# Shaping a nanobody for fatty acid binding protein 6

The target is fatty acid binding protein 6 from Estrildidae: MAFSGKYEFEGDENYDAFVQKIGLPSDKVEMGRNCKIVTEVVQNGNDFTWTQHFPGGRTTTNTFTVGKEADMETMGGKKFKATVKMEDGKLVADFPNYRHTAEICGGKLVEISTSSGVVYKRTSKKIA

The starting nanobody, numbered sequentially along its chain: EVQLVESGGGLVQAGGSLRLSCVASGIELSYLALAWYRQPPGNERDWVATILEFMEFYADSVKGRFTVSRDNAKNTLYLQMNSLEPEDTATYYCWDPLRNIWGQGTLVTVSS

Predicted starting complex, target first:
Amino acid sequence: MAFSGKYEFEGDENYDAFVQKIGLPSDKVEMGRNCKIVTEVVQNGNDFTWTQHFPGGRTTTNTFTVGKEADMETMGGKKFKATVKMEDGKLVADFPNYRHTAEICGGKLVEISTSSGVVYKRTSKKIA
Amino acid sequence: EVQLVESGGGLVQAGGSLRLSCVASGIELSYLALAWYRQPPGNERDWVATILEFMEFYADSVKGRFTVSRDNAKNTLYLQMNSLEPEDTATYYCWDPLRNIWGQGTLVTVSS
């Protein structure tokens, strides 16, 4: 139950450096900056339902069990497989050249994405 | 050794569809960020689409017609192009921005 809640994006770290490195056009940089994604997490033991609500009404829902390979889906409907692990109270997804972690820190959802030495951090406040 | 290889280009009539593939060789396809660019004949490279974790961004000129996706099991990035127009004629490149690796390109020609 530690992760259960509804979280609204409130801020990031290294966003400007990150989007510059990936070559996003300036108008898309501002769209991404202003995108208040709401993340809804339902945790029952090791079972998670992870739902992201995007502006415009689109949603993406993924279910997984810690330690078990799961079929997952991106916002655009792309399917992929991932195993999410629990390490020191953090959910961790490792891929070749990419690591994503999620934790509850001070009641907020903190997500860190790391690739090729680039670190991008997002913080979302609990709203329900 | 380490490279991105595009394929699936060709000649197509306006209104048609093509699916481009970008296969990573010698390295696992990056998950965090990958992009498609295109270079029309005699012009500079233009951004087409970026897949970023669980978000997708598209140039306004292709929004609603093109879809970027990836298949990790096949180590492949895709660009589905529908409702093609003559102005979509270009050499299409995939790009791994964090490694700064470009593919060789695949030519798409859209005839009226």

Every structure and every effect on binding here is a computer prediction, and none has been measured.

## Candidate 1

The binder's E28, in CDR1, rests against target P96. What happens when E28M removes its charge?

Result: A predicted loss, so the starting nanobody remains the working design. No reliable binding pose emerges, but this spot may prefer a polar side chain.

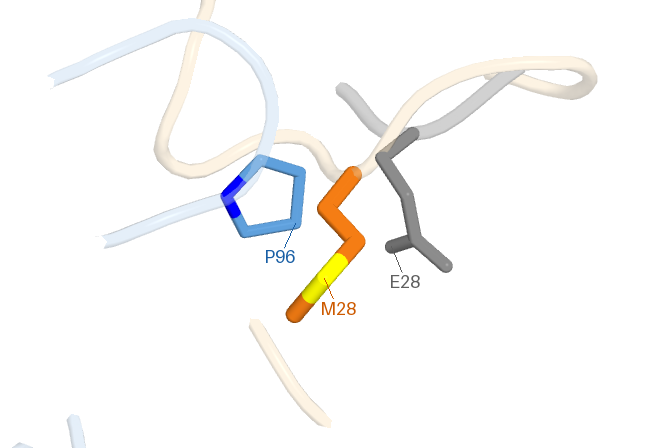
E28M beside target P96, with the old side chain gray, the new one orange and target residues blue. Throughout, dashed lines are the polar contacts of just the one model drawn; the text counts only contacts that most of the models share.

## Candidate 2

T50 in CDR2 touches target L24. How does proline fare there, in T50P?

Result: The replacement is predicted to be damaging, and the binder's placement becomes uncertain. Proline lacks a backbone NH and may distort the strand.

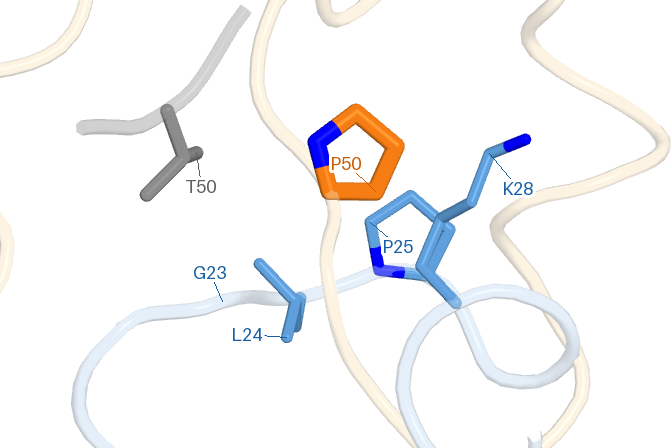
T50P near target G23, L24, P25 and K28.

## Candidate 3

Y31 in CDR1 lies against target F95 and Y98, while R99 in CDR3 meets target N97. What follows from Y31W/R99N?

Result: A predicted gain, and both replacements enter the working design. W31 contacts target T74, F80 and Y98, while N99 and S30 hydrogen-bond to target S116. The larger ring may cover this aromatic patch better, though either replacement could be responsible.

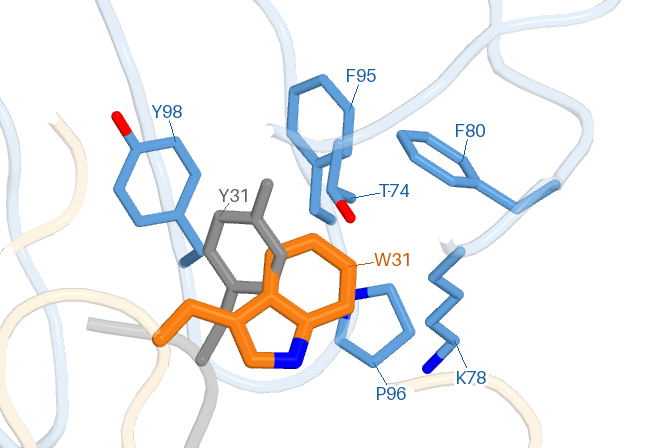
Y31W among target T74, F80, F95 and Y98.

## Candidate 4

W31 now touches target T74, F80 and Y98, and neighbouring L32 touches target F18 and S115. What if W31Y/L32A shrinks both?

Result: The pair brings a predicted loss. Y31 keeps only target Y98, and A32 only target F18, suggesting that too little surface is buried.

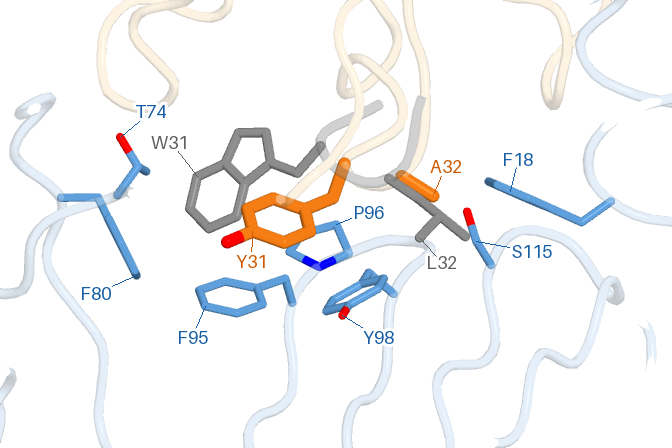
W31Y/L32A with target F18, F80, Y98 and S115.

## Candidate 5

S30 in CDR1 hydrogen-bonds to target S116, and the binder's F54, in CDR2, contacts target I37 and M75. How does S30I/F54L compare?

Result: A large predicted loss, with no dependable pose. Isoleucine lacks serine's hydroxyl and leucine lacks the aromatic ring, and either absence could matter.

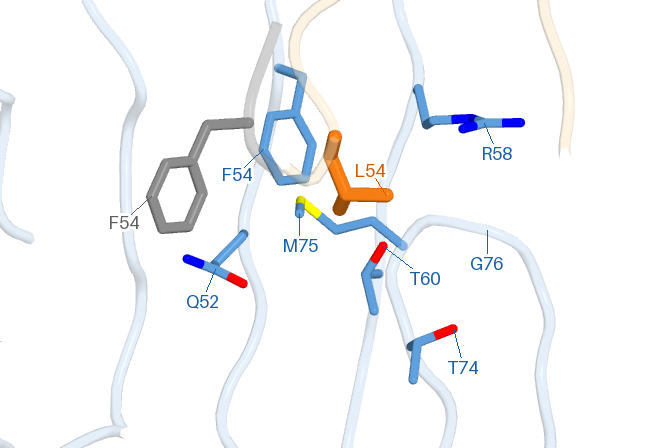
Binder F54L near target F54, T74 and M75.

## Candidate 6

Binder F54 meets target I37 and M75, while F57, also in CDR2, covers target L24, K28, M31 and G32. What would you expect of F54M/F57K?

Result: This is predicted to be severely damaging, and the binder cannot be placed reliably. Two rings are gone, and the new lysine may repel target K28.

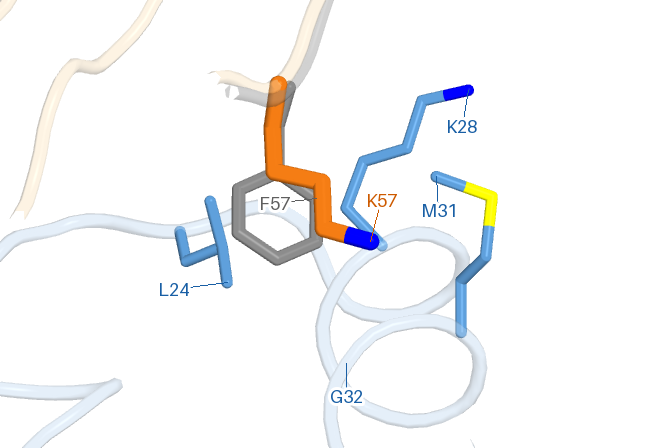
F57K beside target L24, K28, M31 and G32.

## Candidate 7

E28 now touches target P96 and N97, hydrogen-bonding to the latter through its backbone. Does the branched side chain of E28I suit this loop?

Result: The predicted loss is large, and no clear pose forms. As with methionine, a hydrophobic side chain seems unwelcome here.

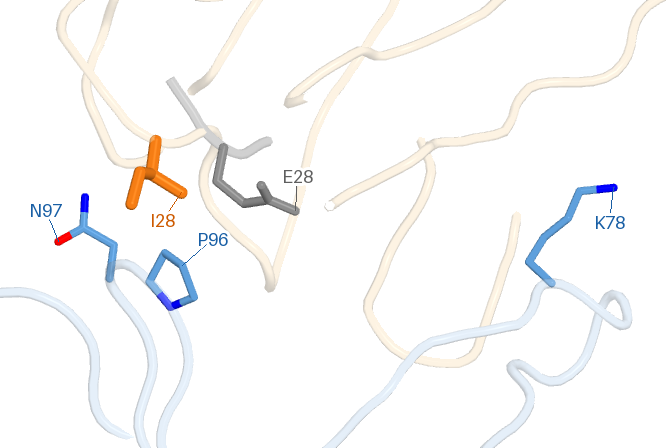
E28I near target K78, P96 and N97.

## Candidate 8

W31 sits against target T74, F80 and Y98, and binder F54 against target I37 and M75. What does W31Y/F54G do?

Result: It is predicted to be highly damaging, leaving the pose unresolved. Glycine removes a side chain and may loosen CDR2, while tyrosine offers less surface than tryptophan.

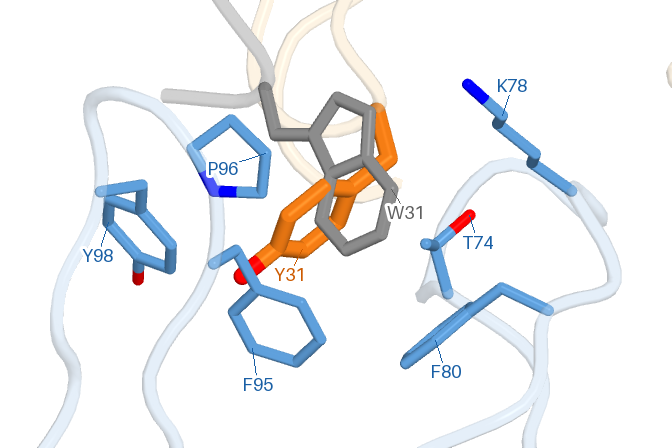
W31Y among target T74, F80, F95 and Y98.

## Candidate 9

L98 in CDR3 contacts target K21 and V118, while W31 covers the aromatic patch. Both positions stay hydrophobic in W31F/L98V, so how does it fare?

Result: A large predicted loss. F31 touches target F80, F95 and Y98, but V98 only grazes target K21, S115 and S116, and S30 loses its hydrogen bond to target S116. Valine may be too short, although its effect is not isolated.

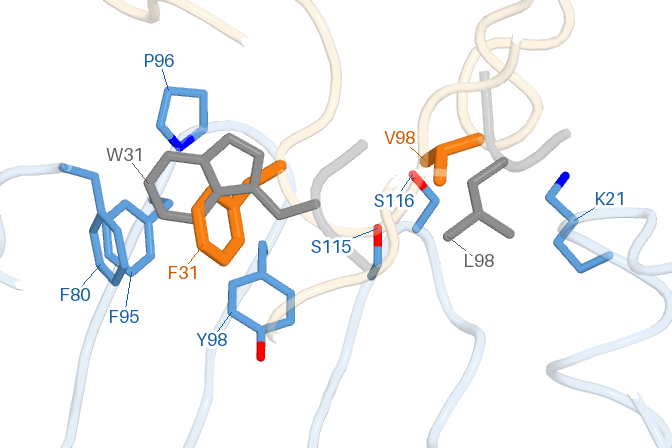
W31F/L98V with target K21, F80, F95, Y98 and S115.

## Candidate 10

Return to W31, on target T74, F80 and Y98, and binder F54, on target I37 and M75. What about W31Y/F54P?

Result: The combination is predicted to be damaging. Y31 retains only target Y98, and P54 touches the target's own F54. Binder E53 loses its hydrogen bond to target Y98, perhaps because proline reshapes CDR2.

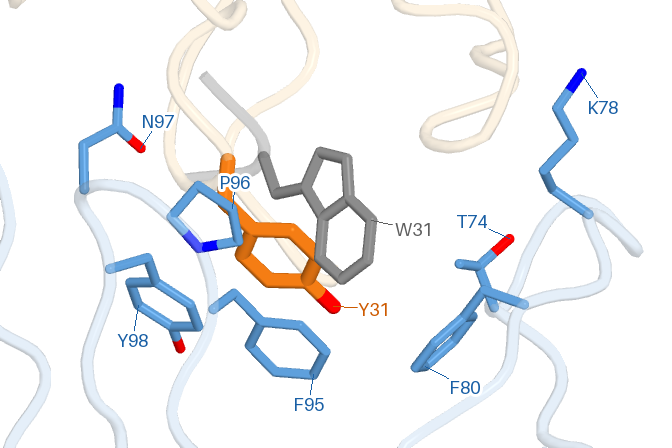
W31Y beside target T74, F80, N97 and Y98.

## Candidate 11

E28 still lies against target P96 and N97. How does a small, neutral, polar residue do in E28T?

Result: It is predicted to be advantageous and joins the working design. T28 keeps both contacts and the backbone hydrogen bond, while E53 gains a hydrogen bond to target Y120. Threonine branches like isoleucine, so its hydroxyl or smaller size probably makes the difference.

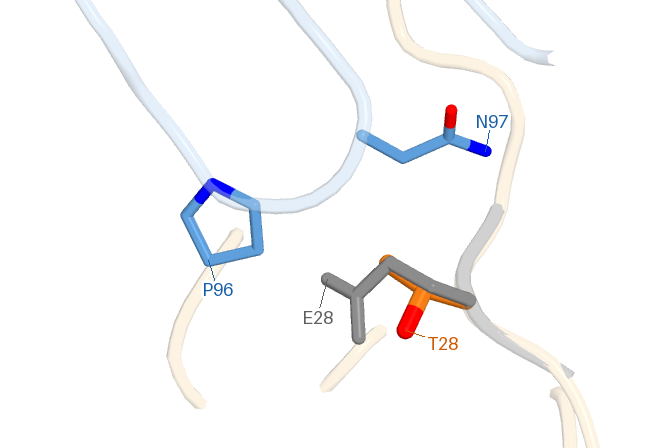
E28T beside target P96 and N97.

## Candidate 12

L32 now touches target F18, Y98, S115 and Y120, and binder F54 touches target T74, F80 and Y98. What if L32W/F54W enlarges both?

Result: A large predicted loss follows. W32 adds target S113 and V118, but W54 leaves its former partners for target F18 and Y120. W32 touches those too, so the rings may compete for space.

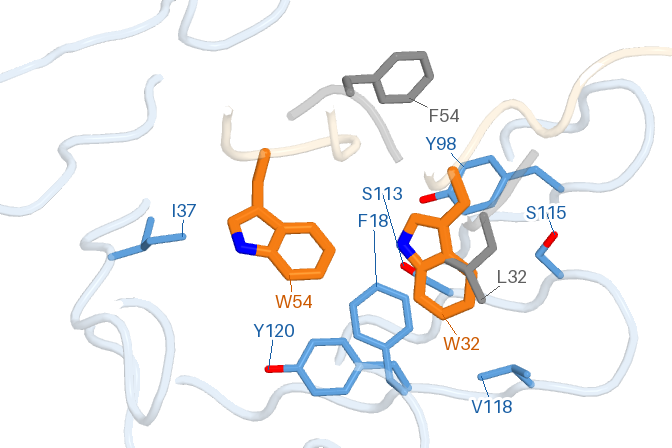
L32W/F54W among target F18, Y98, S113, V118 and Y120.

## Candidate 13

L98 meets target F18, K21, S115 and V118, with binder F54 still on target T74, F80 and Y98. Where does F54W/L98F lead?

Result: To a predicted loss, with a shifted pose. F98 adds target I22 and S116, while W54 moves to target F18, C35, F54 and Y120. CDR1 loses backbone hydrogen bonds to target N97. W54, shared with the previous candidate, is the likelier cause.

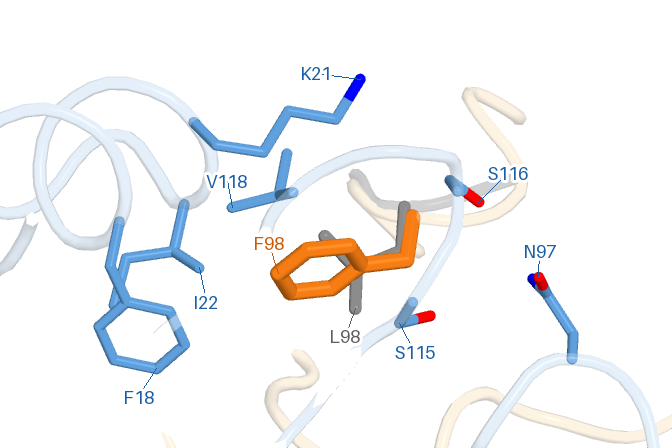
L98F among target F18, K21, I22, S116 and V118.

## Candidate 14

The backbone of W31 hydrogen-bonds to target S115, and M55 in CDR2 contacts target G32, N34 and M75. What comes of W31Y/M55L?

Result: It is predicted to be strongly damaging. Y31 touches target F95 and Y98, L55 touches target F54, and CDR1 again loses hydrogen bonds to target N97. Branched leucine may fit less readily than flexible methionine, but the smaller ring could also contribute.

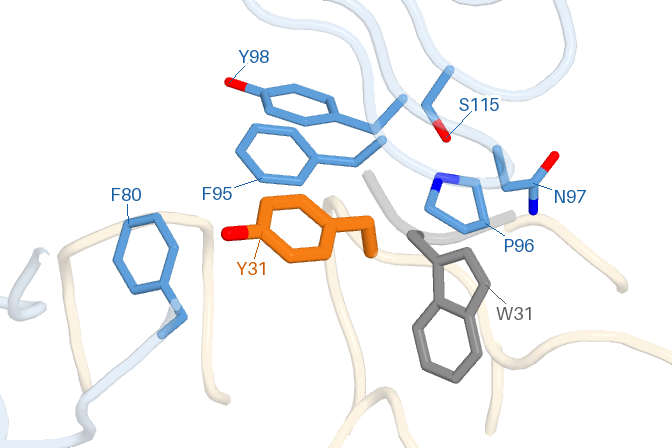
W31Y near target F95, N97, Y98 and S115.

## Candidate 15

F57 covers target L24, K28, M31 and G32, whereas Y58 only brushes target K28. How does F57D/Y58E, placing two acids near that lysine, perform?

Result: A large predicted loss, without a trustworthy pose. Any charge attraction apparently fails to repay the lost aromatic packing.

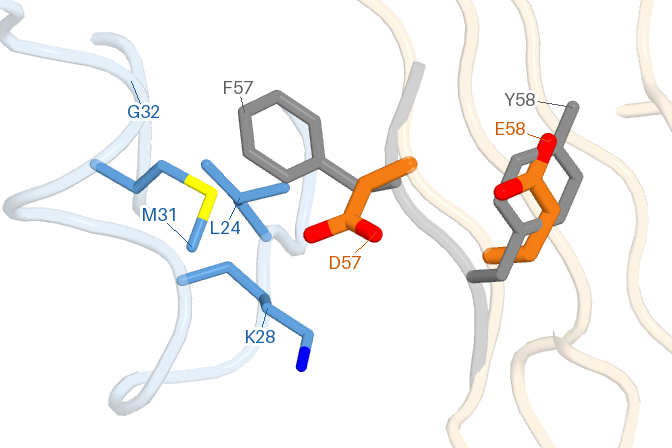
F57D/Y58E near target L24, K28, M31 and G32.

## Candidate 16

L32 touches target F18, Y98, S115 and Y120, and L98 touches target F18, K21, S115 and V118. What happens when L32W/L98F makes both aromatic?

Result: A predicted gain, and both enter the working design. W32 adds target S113 and T114. F98 adds target I22, and its backbone hydrogen-bonds to target N97 and S116. The rings plausibly fill the space around target F18 more completely. Each lost ground when paired with F54W, which further implicates that replacement.

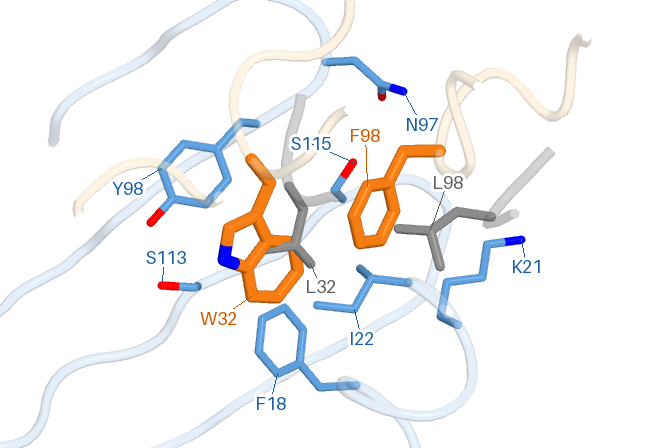
L32W/L98F among target F18, K21, I22, N97, Y98 and S113.

## What the target wants from a binder

The best design carries E28T/Y31W/L32W/L98F/R99N, a large predicted gain over the start, with a confidently modelled interface: EVQLVESGGGLVQAGGSLRLSCVASGITLSWWALAWYRQPPGNERDWVATILEFMEFYADSVKGRFTVSRDNAKNTLYLQMNSLEPEDTATYYCWDPFNNIWGQGTLVTVSS

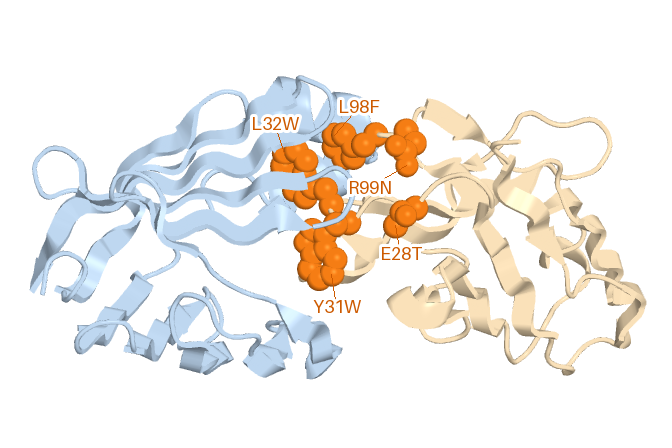
The final complex, with the target pale blue, the binder pale orange and the changed side chains as orange spheres.

The predictions favor large aromatic side chains at three binder positions: W31 against target F80, F95 and Y98, W32 against target F18, Y98 and Y120, and F98 against the target helix bearing F18, K21 and I22. Beside the target's P96 and N97 loop, they favor small, neutral, polar residues, T28 and N99. Of these five replacements, only E28T was tested alone.

In CDR2, they favor keeping F54 and M55 near target T74 and M75, F57 on target L24 and K28, and the hydrogen bond from E53 to target Y98. They disfavor hydrophobic residues at binder position 28 and proline at 50. On the evidence of paired replacements, they also disfavor smaller side chains at 31, 32 and 98, a charge at 57, and either shrinking or enlarging the binder's F54.